# An antibody Fv against an S4 domain-containing protein

A loop leucine was the most distinctive residue of this site, touched by both chains of the starting antibody Fv. The target was an RNA-binding S4 domain-containing protein from Flavobacteriia. All structures and outcomes were computational predictions, and none was tested experimentally.

Target sequence: MDKKNFKLKEGQPYITLNNLLQVVGIAQTGGHAKIIIQNEEVLVNGLVETRIRNKLVIGDVINTNNIQIEIE

Starting design: VH: QVQLVQSGAEVKKPGASVKVSCKAFGYTFTDGEMHWVRQAPGQGLEWVGWILLRSGKTKYAQKFQGRVTMTRDTSISTAYMELSRLRSDDTAVYYCARDLRDDYGRPTFVWGQGTMVTVSS VL: DIQMTQSPSSVSASVGDRVTIACRASQDILKLLNWYQQRPGKAPQLLIYAASNLESGVPSRFSGSGSGTDFTLTINSLQPEDFATYYCQQILNNIWTFGGGTKLEIK

Here is the predicted structure of the unmutated complex.
Amino acid sequence: MDKKNFKLKEGQPYITLNNLLQVVGIAQTGGHAKIIIQNEEVLVNGLVETRIRNKLVIGDVINTNNIQIEIE
Amino acid sequence: QVQLVQSGAEVKKPGASVKVSCKAFGYTFTDGEMHWVRQAPGQGLEWVGWILLRSGKTKYAQKFQGRVTMTRDTSISTAYMELSRLRSDDTAVYYCARDLRDDYGRPTFVWGQGTMVTVSS
Amino acid sequence: DIQMTQSPSSVSASVGDRVTIACRASQDILKLLNWYQQRPGKAPQLLIYAASNLESGVPSRFSGSGSGTDFTLTINSLQPEDFATYYCQQILNNIWTFGGGTKLEIK
């Protein structure tokens, strides 16, 4: 399993799940991210997440595609 | 307020099957996980498995593989757990439980009231 | 499979005491650990989620700490209503494992 960190920009309170997947390169487009999320392929903090605009904050852990991402 | 309401107590003989229902109130029953957990009298909590409410996909603890079937009917907001080939050591309270998530996907957990299943000859 | 080892299995304490309960995971579960209180005849009730966050309505005398493999629930100034059984629960990868429980008795 590949582990990554994603750092929120100063003053950024969150990143949405669909945007995270695009920024880290797991999804190529918003539509691709939506498919991954709605196919129940993404865990947020250990639970299946299907809400594409779920707000991710510092300390959240995302698992998908054999990658683990921690928000920092 | 969110509630999970389970079917009533059951008394079964060894070798029979039981089907426990869990009806959801006060939230959308279309996404997320429904977990089942049991507790034998005087014993700890034991995870049985989950069903994904959207897809119907399931995962069962190894101990229950081949004897448990979890289903749901989204039209009536109800999940089910069926346990077959009952033995006396299946006597337990069976709970359904799920997360409720805020706008940030942070879990809080709601449990049903429990269903006592007694297996005796 | 992730095993959860909870200790002690029981403890006797007096009103006003400080009680500490430990859980150890067999592998790194990050902060994905919950604590429950269960009174006799009732469903478990969530006290702490994500290792250290108090559930709404839970008294501040309850606290949780830890990450990785070692976790602690602390009850400061024990009250008569706190005698119950306590369970830890790990939820990594949407698979649940409970600790064996700690029965808290008032002496």

Numbering is sequential along each chain rather than by an antibody scheme. The leucine, target Leu47, initially lay against heavy-chain Glu33, Asp99 and Arg101 and light-chain Ile91. Each trial mutated the working design, meaning the best so far, and was compared with it. Mutations were carried forward only where stated.

## The rim around the Leu47 loop

Trial 1 combined heavy-chain R54Q/Y104T with light-chain N93Q. The arginine had contacted target Gln38, the tyrosine had covered Tyr14, Lys55 and Val57, and the asparagine had grazed Leu43, Gly46 and Asn63. With these mutations, predicted binding weakened sharply. No reliable pose emerged, so the cause remained unclear.

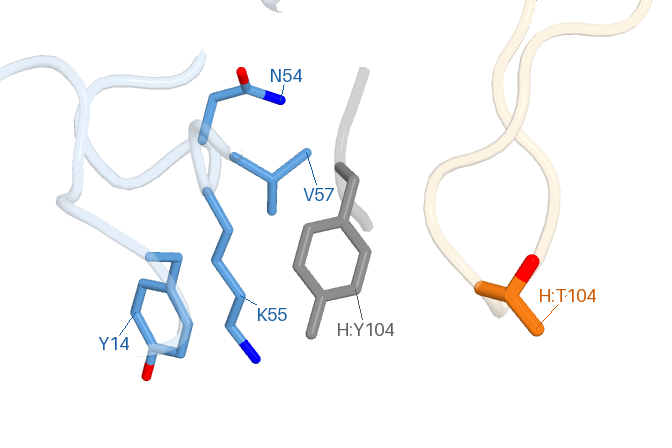
Heavy-chain Y104T overlaid on the earlier pose, with the old side chain gray, the new one orange, and target Tyr14, Asn54, Lys55 and Val57 blue. Throughout, dashed lines are the polar contacts of just the one model drawn; the text counts only contacts that most of the models share.

Trial 2 paired heavy-chain E33Q with light-chain K31N. The glutamate had touched target Leu47 and Val48, hydrogen-bonding to the latter's backbone; the lysine had no stable contact. Checked in silico, the pair looked neutral and was not kept. The glutamine retained only Val48 packing, while the asparagine brushed target Gly59 and Val61. A backbone hydrogen bond from heavy-chain Gly105 to target Asn54, and light-chain Asn94 packing against target Leu43, may have compensated.

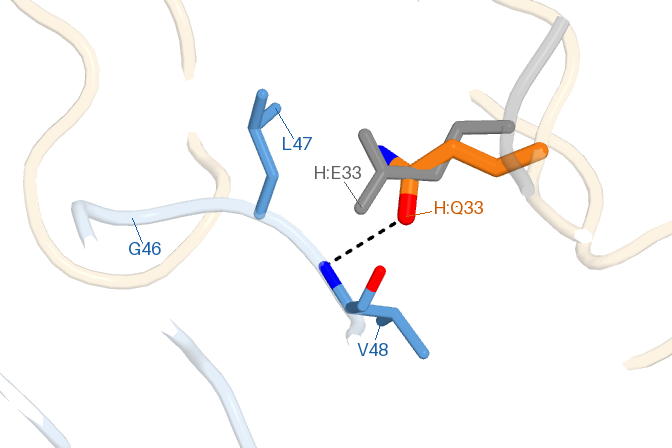
Heavy-chain E33Q beside target Gly46, Leu47 and Val48.

Trial 3 made heavy-chain D31T/R54S/D102E and light-chain L32M. The original residues had, respectively, hydrogen-bonded to target Thr50, touched Gln38, bonded through the backbone to Arg51, and rested against Asn45. When these mutations were made, modelled binding fell steeply. The complex was too uncertain to single out a cause.

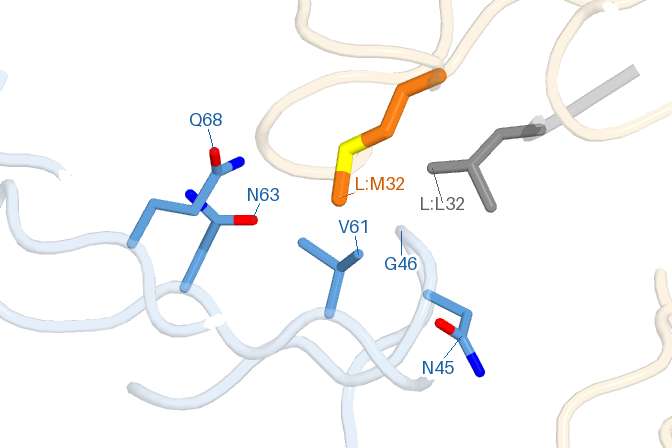
Light-chain L32M near target Asn45, Gly46 and Val61.

Trial 4 introduced heavy-chain D31G/R54H/Y104K/F109K. The first three positions had contacted target Thr50, Gln38 and the Tyr14/Lys55/Val57 patch, and the phenylalanine had skimmed Leu47. Predicted binding strength seemed lower than for the working design. No dependable pose resulted, although lysines beside nonpolar surfaces might have been costly to desolvate.

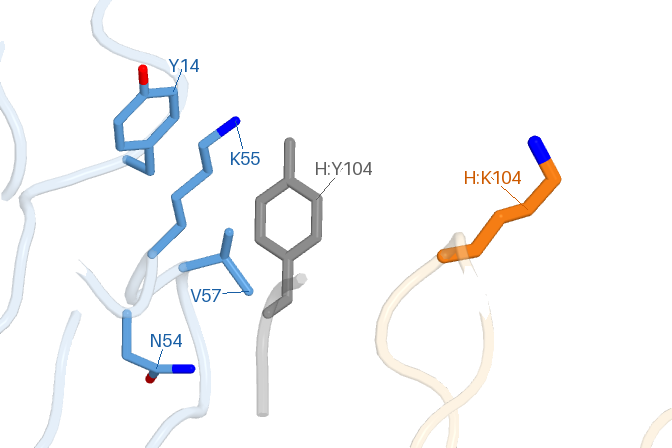
Heavy-chain Y104K overlaid on the earlier pose, near target Tyr14, Lys55 and Val57.

## The heavy-chain CDR3 at target Glu49 and Arg51

Trial 5 made heavy-chain R101H/D102P. The arginine had lain against target Leu47, hydrogen-bonded to the Val48 backbone and formed a salt bridge with Glu49; the aspartate's backbone had bonded to Arg51. With this pair, the Fv was predicted to rank far below the working design. Its placement was uncertain, but a shorter, mostly neutral histidine probably could not replace arginine, and proline may have constrained the loop.

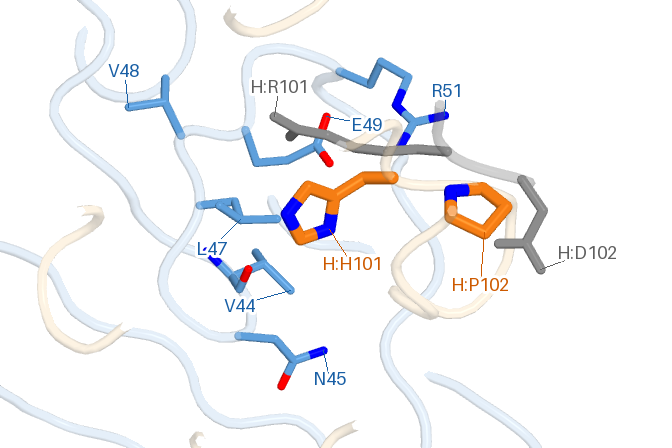
Heavy-chain R101H/D102P with target Leu47, Val48, Glu49 and Arg51.

Trial 6 introduced heavy-chain D31S/E33Y/R101L/R106N. The first three residues had supplied polar links to target Thr50, Val48 and Glu49, whereas the last had no regular partner. With these mutations, computed binding weakened greatly. New contacts could not be assigned, though leucine could not have preserved the Glu49 salt bridge.

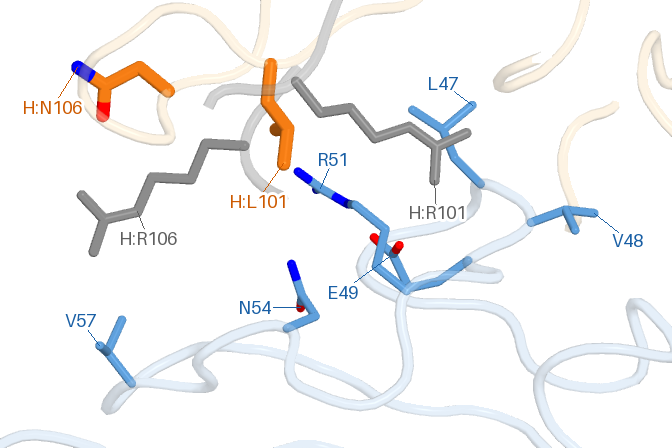
Heavy-chain R101L/R106N overlaid on the earlier pose, near target Leu47, Glu49 and Asn54.

Trial 7 joined heavy-chain R101H/D102G to light-chain L32F, replacing partners of target Leu47 through Glu49, Arg51 and Asn45, respectively. Checked in silico, it looked like a major downgrade. The pose was unresolved; the missing arginine, a looser loop or the bulkier phenylalanine could each have contributed.

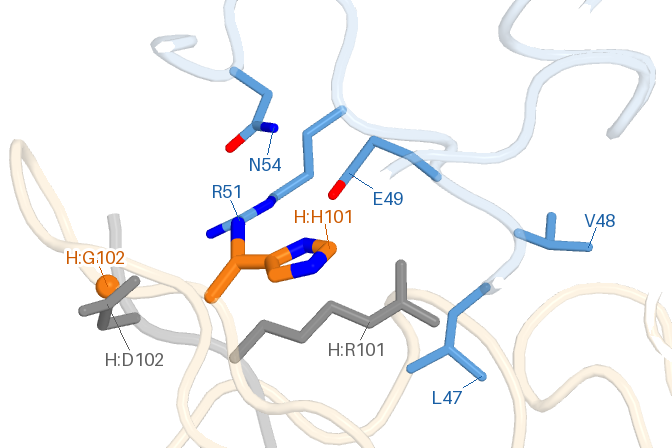
Heavy-chain R101H/D102G near target Leu47, Glu49 and Arg51.

## Target Leu47 and its Glu40 and Val61 flanks

Trial 8 paired heavy-chain D99E with light-chain L30F. The aspartate had rested on target Leu47 and the leucine on Val61. When both were replaced, expected binding dropped sharply. No trustworthy pose was obtained, but both side chains grew, so crowding was plausible.

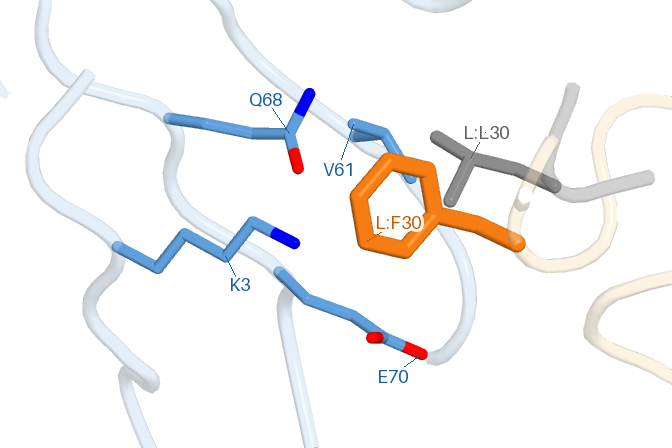
Light-chain L30F with target Lys3, Val61, Gln68 and Glu70.

Trial 9 made heavy-chain S55K/K57S/R101A/D102E. The serine had hydrogen-bonded to target Glu40, the lysine had brushed Asn39 and Glu40, and the other two had engaged Leu47 through Glu49 and Arg51. Modelled binding strength seemed much lower than for the working design. The geometry was uncertain, though removing the arginine side chain was again a possible cause.

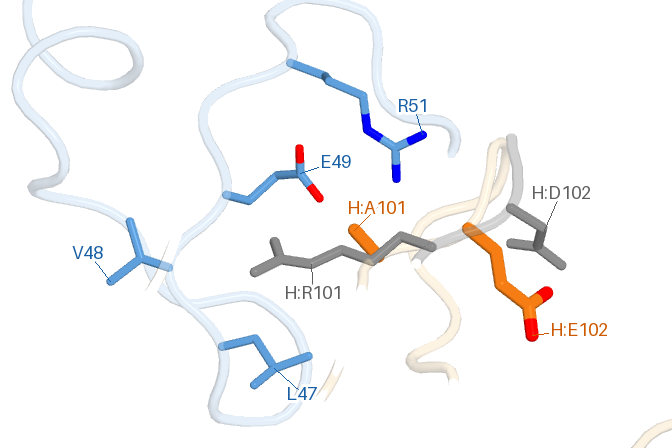
Heavy-chain R101A/D102E beside target Leu47, Val48, Glu49 and Arg51.

Trial 10 combined heavy-chain D31N/R54D/D99F with light-chain I91Y. The first two positions had contacted target Thr50 and Gln38, and the other two Leu47. With these mutations, the Fv was predicted to rank far beneath the working design. It could not be placed reliably; two aromatic rings may have overfilled the space around Leu47.

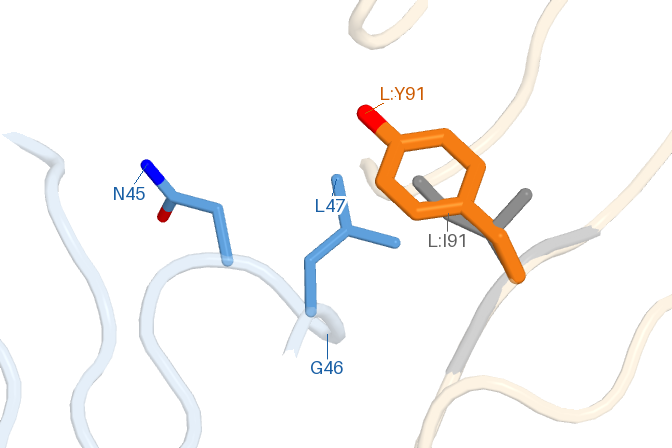
Light-chain I91Y overlaid on the earlier pose, with target Asn45, Gly46 and Leu47.

## The light-chain loops and target Asn45 and Gly46

Trial 11 paired heavy-chain R54L with light-chain N94Y. The arginine had touched target Gln38, and the asparagine had shared a backbone-to-backbone hydrogen bond with Gly46. With this pair, predicted binding weakened severely. Without a credible pose, contacts offered no explanation.

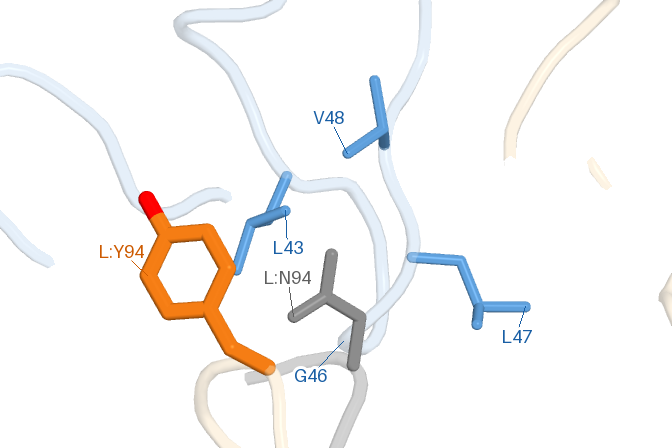
Light-chain N94Y near target Leu43, Gly46, Leu47 and Val48.

Trial 12 introduced light-chain K31R/N53F, at positions without consistent target contact. Checked in silico, it looked like an upgrade and became the working design. Neither new side chain engaged the target steadily. Elsewhere, the heavy-chain Tyr104 backbone gained hydrogen bonds to target Arg51 and Asn54, and the heavy-chain Gly105 backbone bonded to target Asn45. Heavy-chain Glu33 and Tyr104 lost packing against target Val48 and Tyr14, respectively. The benefit was presumably indirect.

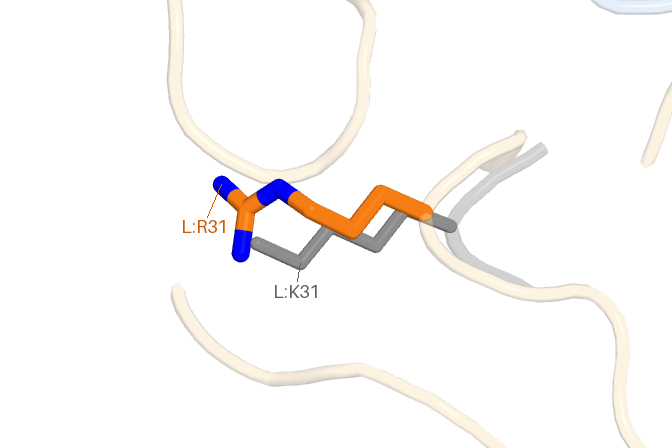
Light-chain K31R, with no target residue near enough to draw.

Trial 13 made heavy-chain S55D/D102F and light-chain L32Y. The replaced residues had hydrogen-bonded to target Glu40 and Arg51 and leaned against Asn45, respectively. When these mutations were made, computed binding went down steeply. The pose was unreliable, but an acid beside Glu40 or the added aromatic bulk might have been responsible.

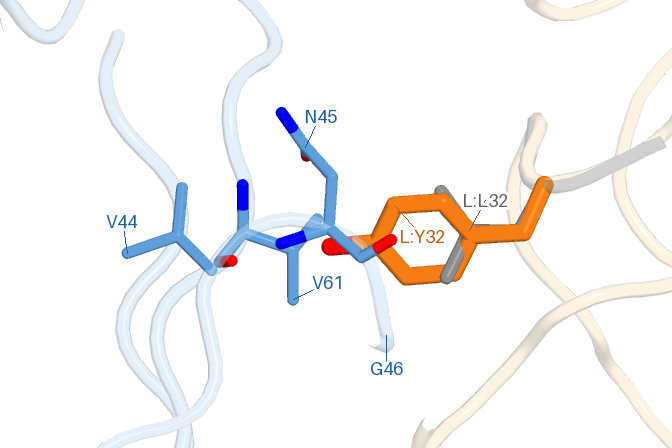
Light-chain L32Y overlaid on the earlier pose, near target Val44, Asn45, Gly46 and Val61.

## The surface around target Leu43 and Val48

Trial 14 combined heavy-chain Y104T with light-chain I91M/N93L/N94H. The tyrosine had covered target Lys55 and Val57 besides making its backbone bonds. Light-chain Ile91 and Asn93 had made only glancing contacts, while light-chain Asn94 had bonded to target Gly46 and touched Leu47. Predicted binding strength seemed higher than for the working design, and all four mutations were kept.

The methionine settled against target Gly46 and Leu47, the leucine against Met1 and Asn63, and the histidine against Leu43 and Val48. Heavy-chain Lys57 gained a hydrogen bond to the target Asn39 backbone. The threonine had no lasting contact, and heavy-chain Asp103 and Gly105 lost hydrogen bonds. Broader light-chain packing probably outweighed those losses.

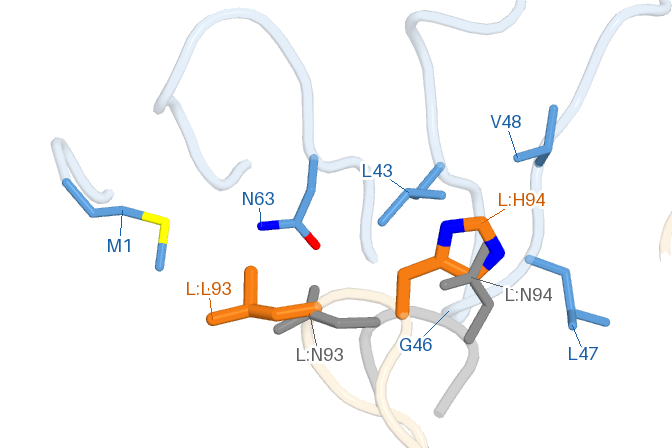
Light-chain N93L/N94H with target Met1, Leu43, Val48 and Asn63.

Trial 15 introduced heavy-chain E33F/T108S and light-chain H94G. The glutamate had touched target Leu47 and bonded to the Val48 backbone, the threonine had no stable partner, and the histidine had covered Leu43 and Val48. With these mutations, the Fv was predicted to rank above the working design, which it replaced.

The phenylalanine now covered target Leu43 and Val48, perhaps using room left by the glycine, which only grazed the target. Target Glu40 gained a backbone hydrogen bond from heavy-chain Gly32 and packing from heavy-chain Arg54, but also lay near the like-charged heavy-chain Asp31. Heavy-chain Ser55 and Lys57 lost their hydrogen bonds, and heavy-chain Leu52 left target Val48.

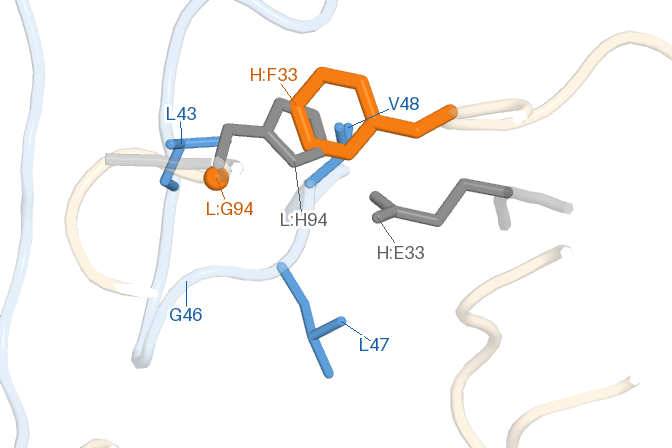
Heavy-chain E33F and light-chain H94G beside target Leu43, Gly46, Leu47 and Val48.

## The edges at target Glu40, Met1 and Val61

Trial 16 made heavy-chain T30Y/G32F and light-chain L93V. The threonine had skimmed target Glu40, the glycine's backbone had bonded to it, and the leucine had contacted Met1 and Asn63. With these mutations, modelled binding weakened greatly. The tyrosine found no steady partner, the phenylalanine met target Val48, and the valine kept the leucine's partners. Loss of the Glu40 hydrogen bond may have contributed.

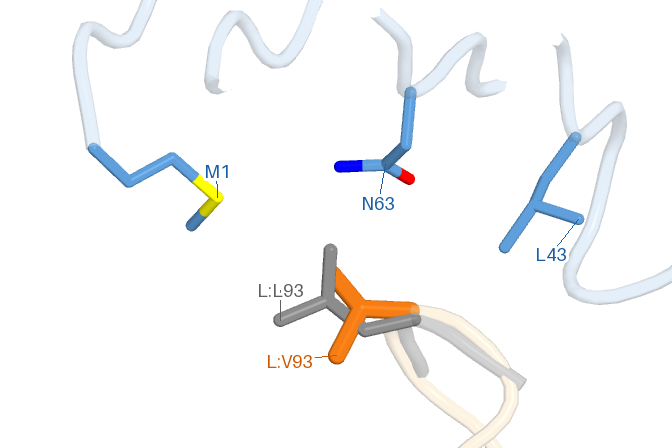
Light-chain L93V with target Met1, Leu43 and Asn63.

Trial 17 joined heavy-chain L52N to light-chain L30N/G94L. The leucines had rested on target Glu40 and Val61, respectively, and the glycine had brushed Leu43 and Gly46. Checked in silico, it looked like a large downgrade. The asparagines hydrogen-bonded to target Glu40 and Gln68, and salt bridges appeared elsewhere. However, the new leucine took up target Leu43 as heavy-chain Phe33 lost it, and the heavy-chain Gly32 hydrogen bond disappeared. The added polar contacts apparently could not compensate.

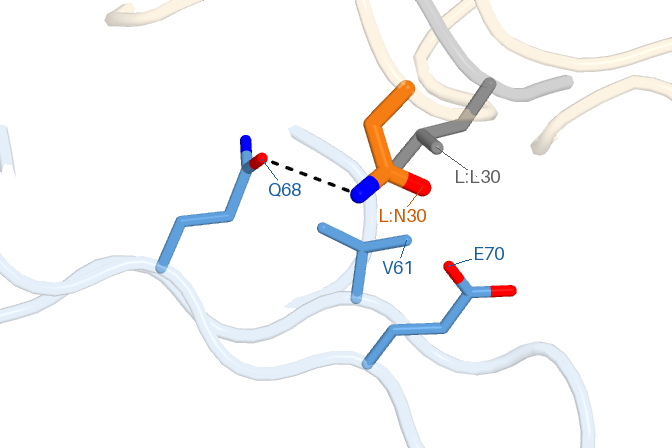
Light-chain L30N near target Val61, Gln68 and Glu70.

## The whole interface

The best design came from trial 15 and was predicted to bind far better than the start. It carried heavy-chain E33F/Y104T/T108S and light-chain K31R/N53F/I91M/N93L/N94G.

Final design: VH: QVQLVQSGAEVKKPGASVKVSCKAFGYTFTDGFMHWVRQAPGQGLEWVGWILLRSGKTKYAQKFQGRVTMTRDTSISTAYMELSRLRSDDTAVYYCARDLRDDTGRPSFVWGQGTMVTVSS VL: DIQMTQSPSSVSASVGDRVTIACRASQDILRLLNWYQQRPGKAPQLLIYAASFLESGVPSRFSGSGSGTDFTLTINSLQPEDFATYYCQQMLLGIWTFGGGTKLEIK

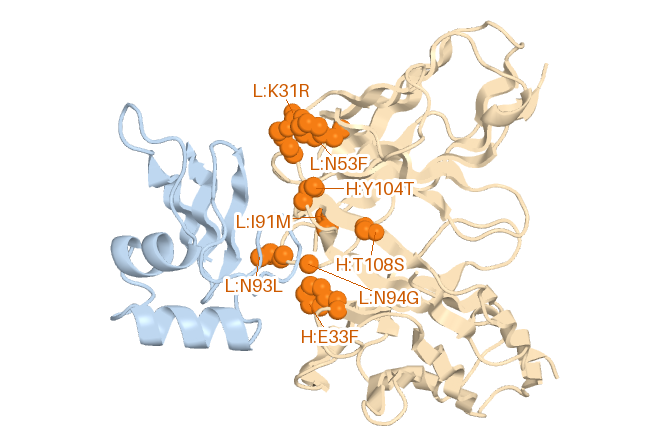
The final complex, with the target pale blue, the binder pale orange and side chains differing from the start as orange spheres.

The predictions favored enclosing target Leu47 with heavy-chain Asp99, Arg101 and Pro107 and light-chain Met91. The long, positive arginine also bonded to the loop's backbone and paired with target Glu49, despite nearby Arg51. Around this core they favored nonpolar packing: aromatic heavy-chain Phe33 on target Leu43 and Val48, with a small light-chain residue 94 alongside, and light-chain leucines 30, 32 and 93 on target Val61, Asn45 and Met1/Asn63, respectively. Target Glu40 was best served by the heavy-chain Gly32 backbone, with heavy-chain Leu52 and Arg54 packed against it.

The predictions disfavored variants that replaced heavy-chain Arg54, Arg101 or Asp102, or enlarged heavy-chain Gly32 or Asp99 or light-chain Leu30 or Leu32. Because mutations always came in groups, each positional preference remained an inference.